# Designing a minibinder against a cyanobacterial AAA family ATPase

A tyrosine on a target loop stands out at this site, where a helix, a strand and the tail of the starting binder all meet it. The target is an AAA family ATPase from Cylindrospermopsis raciborskii, and the binder is a 70-residue miniprotein.

Target sequence: IESLKPLKEIFEGNEKLFEGLYIHDKWDWSRKFPVIKIDFADGVLKNREELDRRILDLLRKNAERLGVSYESNDIPGKFGTLIGEAVAKYGTRAVVLVDEYDKPILDNIDNPNIAAEMREGLKNLYSV

Starting binder: QFFKSLEELEEYIRERSEEYEGPEYYAKNEEAREAVEVILKYHPDAKIAVDKYGNIEVDIGGTLIIFPPQ

In silico complex, binder last:
């Protein structure tokens, strides 16, 4: 429940994982959505450069898993392209799940300049 | 529940922190509120909702962006 895993499986339409649960009879499992998962849970990111590299790695992994291109010049462009290509390939809306979005900032709370840079990096990502 | 503005979302977060969820709910959702602020800047017509599990959902038309409670 504190993880995005159930939400991802729900939106991807993986009905069998929910057999016997209340949601099984309440969700339209025939509607399947491409899911882009951005999860900042792993490790401690020490500066803006590490955050940007982690974001790029996350976008790459999602693109590989979905089998789509994400080519562009910067993070917002790559994120937007990933979304657009997923929508085009799957013919449906995309779903973006963002988890642990406070962690890059909280992990650096004692270093105000670094925390501010992490905040700017996240804002850059959200400028899709 | 749907919100028409960032101010309505912020008030909702504050009220739940004071009445039901406490300071932890507000602190975790402050970062989500900031994310929603940026999204609204680039998608002024985005629709914002919060479901019964506390997920903040931002609908920008072709995509649904979800910020779960932390």

All structures and effects on binding described here come from computation, not from measurement.

The tyrosine is target Y101. The binder's second helix lies against it and against the target helix bearing R119, K123 and Y126, while the binder's third strand pairs with the backbone of target A94, V96 and V98. Each round edits the parent, meaning the best design so far. Edited residues always belong to the binder.

## The helix face, paired strand and tail

Round 1. What does V38->M + T63->Y do to the complex?

Prediction: The pair is predicted to destabilize it greatly. In the helix, M38 keeps valine's contacts with target K123 and Y126 but loses S127. In the strand, Y63 adds target V96 and V128 to I83 and A94. Despite some new packing nearby, binder G61 and P68 lose their backbone hydrogen bonds to the target. The larger side chains may together disturb the strand's seating, though neither can be blamed alone.

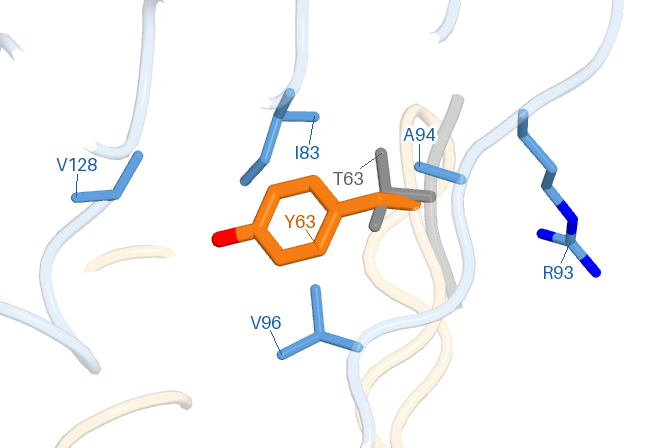
T63->Y near target I83, A94, V96 and V128, with the old side chain gray, the new one orange and target residues blue. Throughout, dashed lines are the polar contacts of just the one model drawn; the text follows the consensus of the predictions, so the two can differ.

Round 2. How does Y42->L + Q70->K fare?

Prediction: These edits are predicted to be very harmful. In the parent, Y42 rests on target S127, while Q70 in the tail touches target Y101 and hydrogen-bonds to D99 and the E100 backbone. The variant cannot be placed reliably, so its contacts offer no explanation.

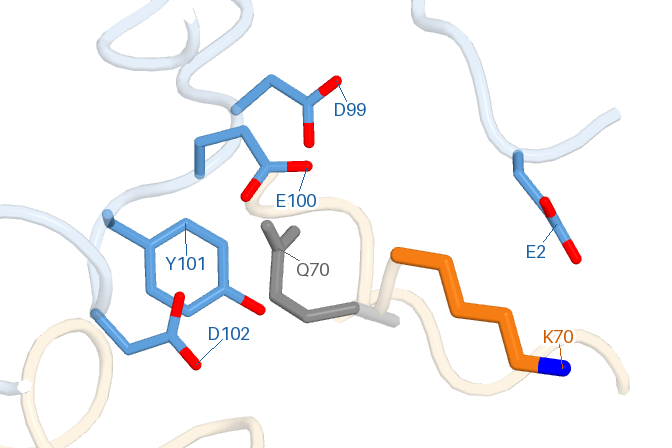
Q70->K laid onto the parent's pose, near target D99, E100, Y101 and D102.

Round 3. What follows from E31->I + F67->Y?

Prediction: A strongly deleterious effect is predicted. Helix residue E31 originally touches target Y101 and D102 and forms a salt bridge with R119, and strand residue F67 sits among target V98, Y101 and Y126. The binder now shifts, putting I31 against target R31 and F33, and Y67 against target F11 and V95. Either the lost charge or the added hydroxyl could contribute.

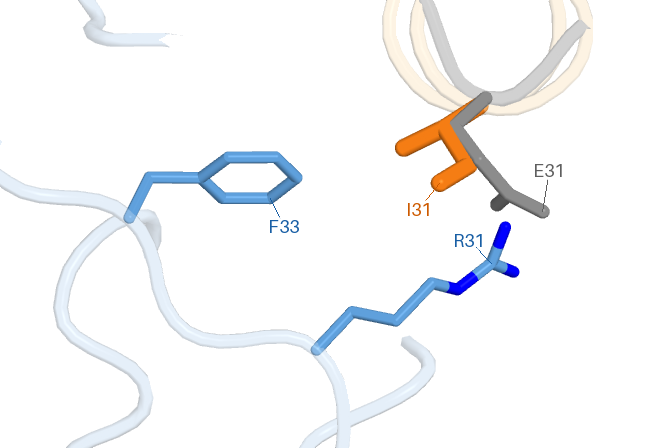
E31->I near target R31 and F33, with the parent laid onto the new pose.

Round 4. Does N29->D change the picture?

Prediction: The edit is predicted to be neutral and is not kept. Neither side chain at this helix position holds a consistent target contact, although the pose moves and binder H43 loses its hydrogen bond to the target V128 backbone.

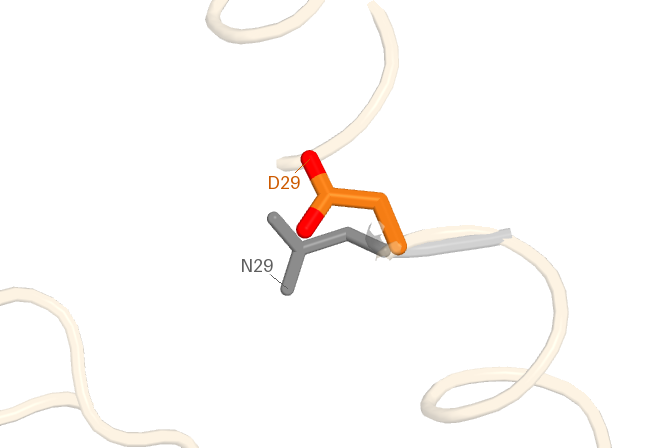
N29->D, with no target residue close enough to draw.

Round 5. What happens when I66->V shortens a strand side chain?

Prediction: It is predicted to be harmless, but the parent stays. Valine retains the packing with target F11 and L97 and the backbone pairing with V96 and V98. Both side chains are hydrophobic and beta-branched, which probably lets either serve.

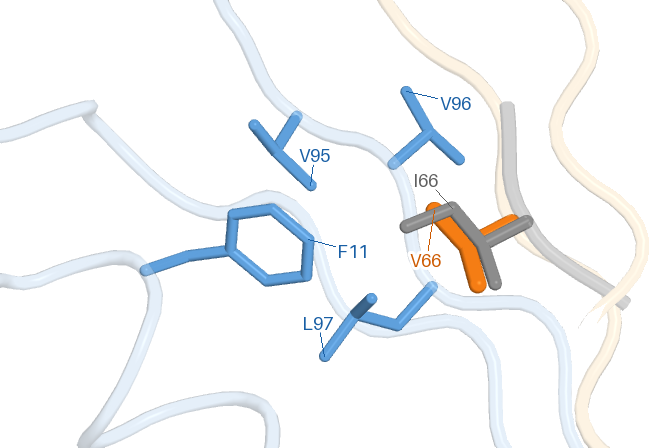
I66->V beside target F11, V95, V96 and L97.

## The helix beside target R119

Round 6. What is the effect of E34->I?

Prediction: This edit is predicted to stabilize the complex, and it enters the parent. A salt bridge to target R119 gives way to packing against R119 and K123. Arginine and lysine have long hydrocarbon stems, which plausibly suit isoleucine. Binder K28 also gains contact with target L106, and binder E31 with target I105.

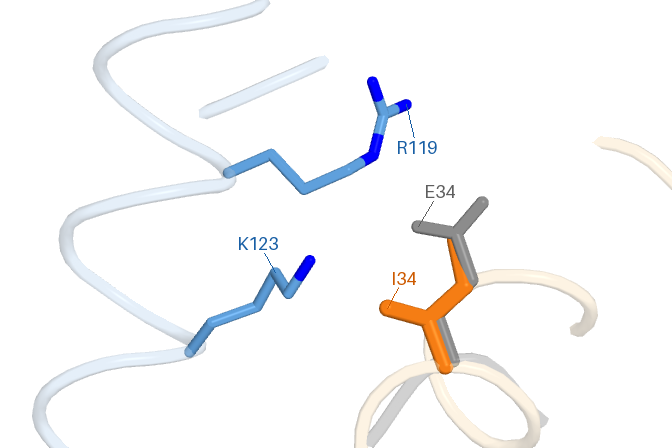
E34->I beside target R119 and K123.

Round 7. One helical turn away, how does E31->I fare alone?

Prediction: It is predicted to be highly deleterious. I31 still touches target Y101, D102 and I105, but the salt bridge to R119 disappears, as does binder I34's contact with that arginine. A wholly nonpolar side chain may be ill suited between the charges of target D102 and R119.

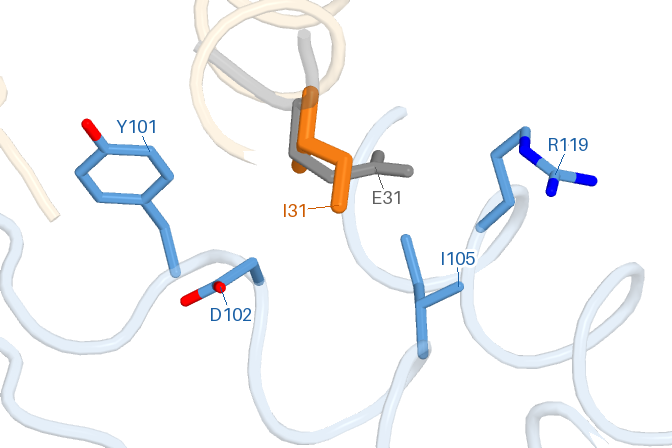
E31->I among target Y101, D102, I105 and R119.

Round 8. And E31->Q?

Prediction: Glutamine is predicted to be neutral, so the parent keeps E31. It retains and loses the same contacts as isoleucine, which means the missing salt bridge cannot by itself explain round 7. The likelier requirement is polarity or a long, flexible shape, which glutamate and glutamine share.

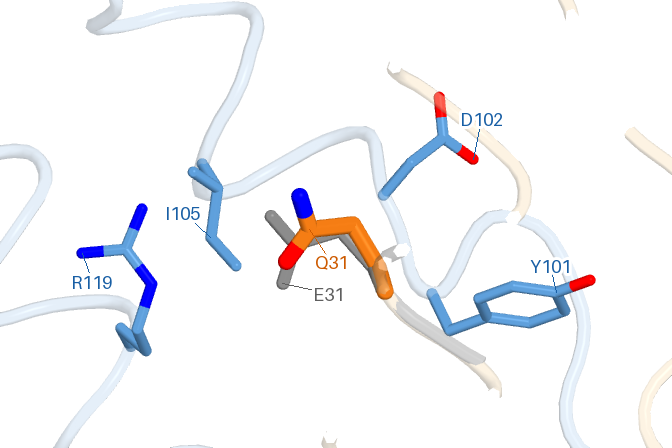
E31->Q among target Y101, D102, I105 and R119.

## The start of the strand and the neighboring helix

Round 9. What does T63->P do?

Prediction: Proline is predicted to destabilize the complex severely. The binder adopts another pose, in which residue 63 leaves target I83 and A94 for L4. Proline restricts the backbone and lacks an amide hydrogen, so it probably distorts the pairing strand.

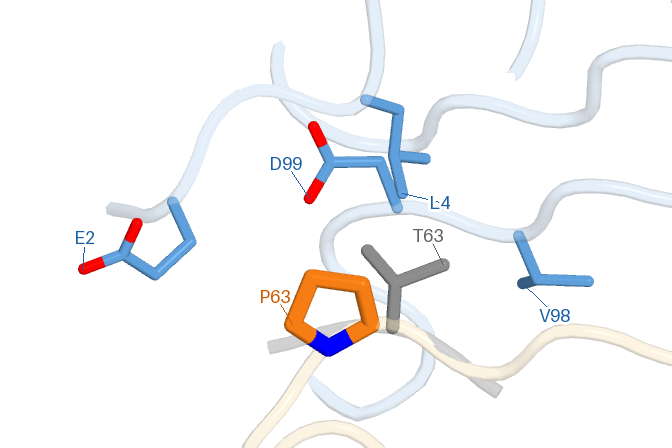
T63->P near target E2, L4, V98 and D99, with the parent laid onto the new pose.

Round 10. How does E31->I + G62->Y compare with the parent?

Prediction: The combination is predicted to be harmful. Binder residues 31 and 34 again lose target R119, and binder K28 and N29 lose target L106 and Y101, respectively. In the loop, Y62 keeps glycine's backbone bond to target A94 and adds packing against I83. The penalty is smaller than for E31->I alone, suggesting that the tyrosine partly compensates.

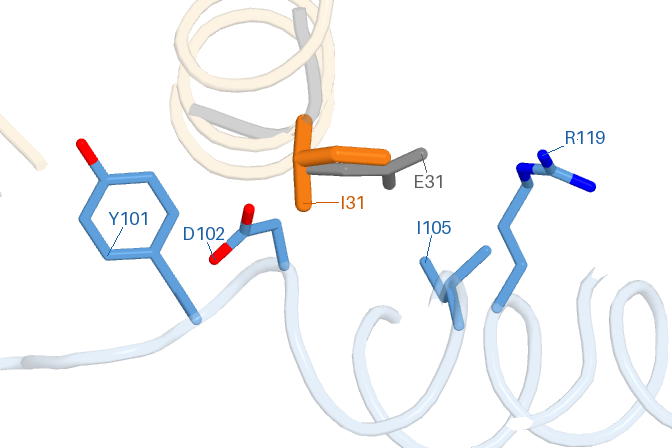
E31->I with target Y101, D102, I105 and R119.

Round 11. What comes of Y42->H + T63->F?

Prediction: Together they are predicted to be beneficial, and both are carried forward with I34. H42 touches target S127 as tyrosine does, while F63 keeps target I83 and A94 and also reaches V128. Fuller coverage of this hydrophobic patch is a plausible cause, but neither edit is tested alone. The contrast with Y63 in round 1 could reflect its hydroxyl, the accompanying edits or the different parent.

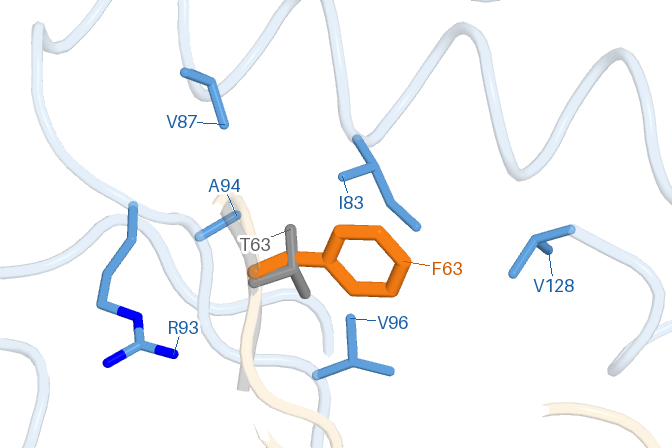
T63->F near target I83, V87, A94, V96 and V128.

## The helix between target Y101 and K123

Round 12. With H42 and F63 in place, what does E31->I do?

Prediction: It is predicted to be very harmful here too. Packing against target Y101, D102 and I105 survives, but the R119 salt bridge goes. Binder K28 loses target D102 and L106, and binder N29 loses its hydrogen bond to target Y101, suggesting that isoleucine unsettles this end of the helix.

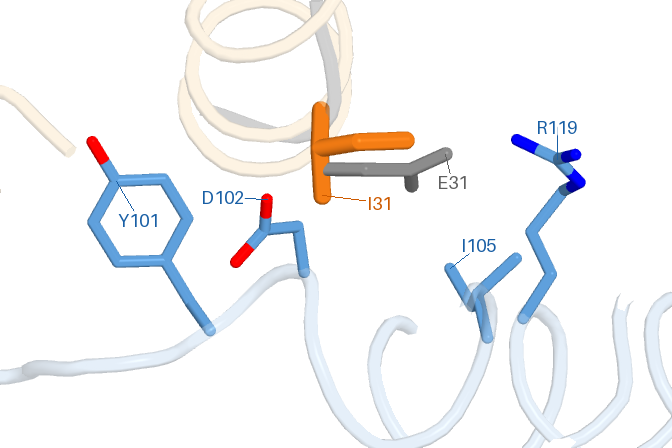
E31->I beside target Y101, D102, I105 and R119.

Round 13. What about the reversion I34->E?

Prediction: Restoring glutamate is predicted to destabilize the complex greatly. Its salt bridge to target R119 returns, at the cost of packing against R119 and K123 and of binder K28's contact with target L106. As in round 6, nonpolar contact seems worth more here than a charge pair.

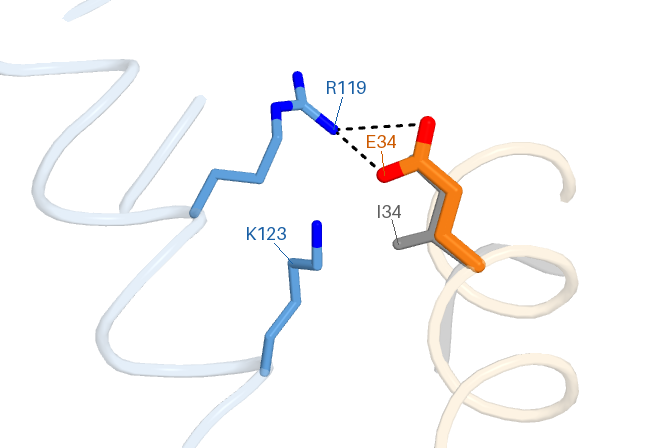
I34->E beside target R119 and K123.

Round 14. What if the two side chains trade places, as E31->I + I34->E?

Prediction: The swap is predicted to be strongly deleterious. I31 adds target L106 to its contacts but gives up the R119 salt bridge. E34 forms one in place of its packing, and binder N29 loses its bond to target Y101. The helix has the same composition, so the placement of polar and nonpolar groups appears to matter.

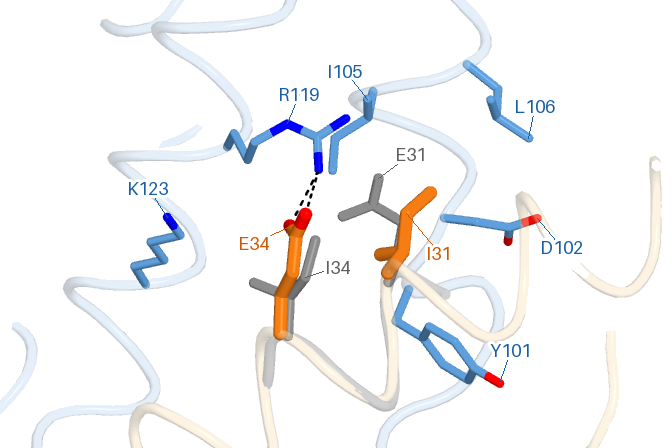
E31->I + I34->E with target Y101, D102, I105, L106, R119 and K123.

Round 15. How does the complex respond to A32->G?

Prediction: The edit is predicted to destabilize it sharply. Alanine's methyl group rests against target Y101, which glycine only grazes. Binder K28 and N29 also lose their target contacts, although binder Q70 gains packing with target E100. Glycine may both leave a gap and loosen the helix.

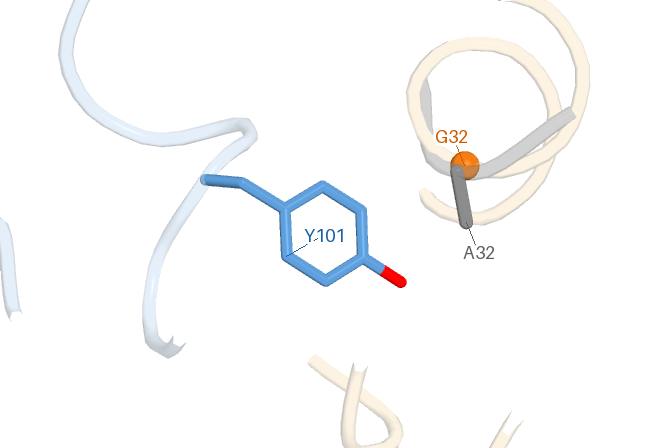
A32->G beside target Y101.

Round 16. What results from N29->D + I34->E?

Prediction: This pair is predicted to be very harmful. The pose shifts, and residue 29 exchanges its hydrogen bond to target Y101 for a salt bridge with target R93. Residue 34 leaves target R119 and K123 and finds no lasting partner. I34->E is already costly alone, so the share due to D29 is unclear.

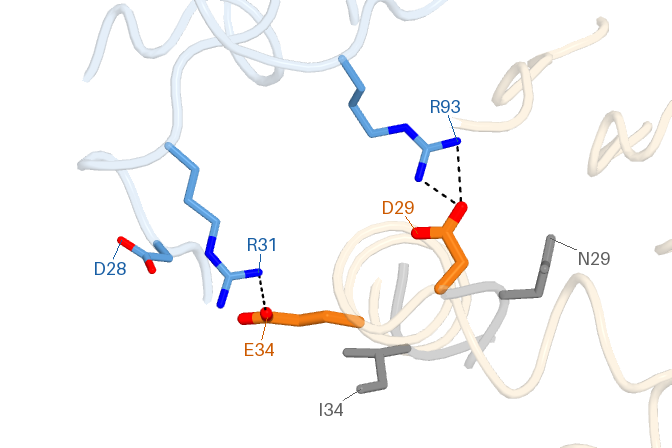
N29->D + I34->E with target D28, R31 and R93, the parent laid onto the new pose.

## The edges of the interface

Round 17. What does P69->Y do in the tail?

Prediction: It is predicted to be harmless, and is not adopted. Proline only brushes target Y101, and tyrosine makes no consistent contact. Changes elsewhere may cancel: binder K28 gains a salt bridge to target D102, for example, while binder P68 loses its backbone bond to target Y101.

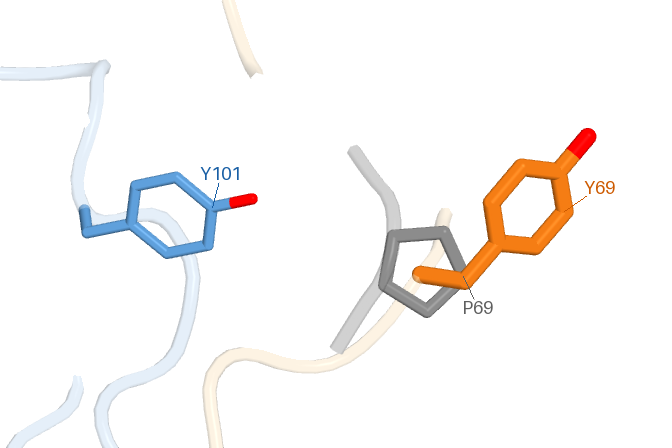
P69->Y near target Y101.

Round 18. How does H42->K fare at the end of the helix?

Prediction: Lysine is predicted to be deleterious, so H42 stays. Its contact moves from target S127 to V128, and binder I34 loses target R119. A ring may sit against S127 better than a flexible, charged chain does.

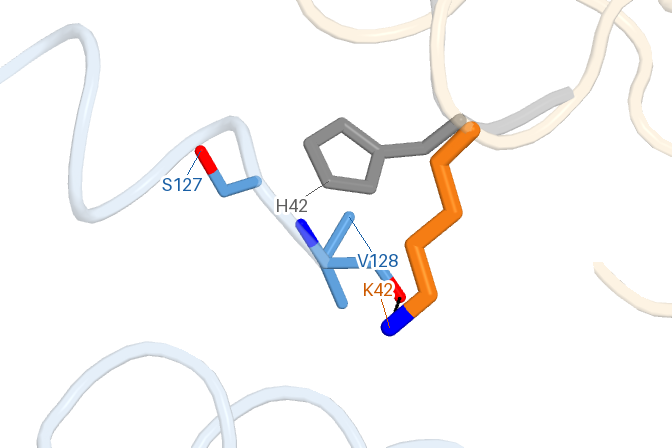
H42->K beside target S127 and V128.

## The interface as a whole

The best design is that of round 11, carrying E34->I + Y42->H + T63->F. It is predicted to form a much more stable complex than the starting binder.

Final binder: QFFKSLEELEEYIRERSEEYEGPEYYAKNEEARIAVEVILKHHPDAKIAVDKYGNIEVDIGGFLIIFPPQ

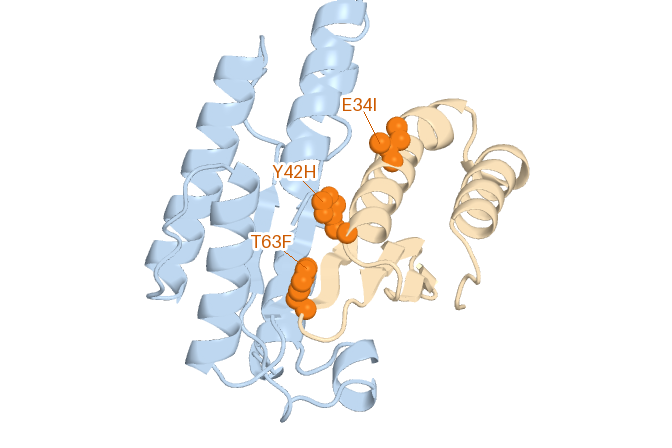
The final complex, with the target pale blue, the binder pale orange and side chains that differ from the start as orange spheres.

The predictions favor a binder whose residues 62, 64 and 66 pair with the backbone of target A94, V96 and V98. Hydrophobic side chains accompany this pairing: isoleucine or valine at 66 meets target F11 and L97, and F67 meets target V98, Y101 and Y126. Phenylalanine at 63, against target I83, A94 and V128, is favored jointly with histidine at 42, against target S127.

Along the binder helix, they favor glutamate or glutamine at 31, alanine over glycine at 32 against target Y101, and nonpolar isoleucine at 34 against target R119 and K123. They argue against isoleucine at 31, glutamate at 34, lysine at 42 and proline at 63. Binder V38, F67 and Q70 are changed only within unfavorable pairs, so keeping them is the cautious reading of the predictions.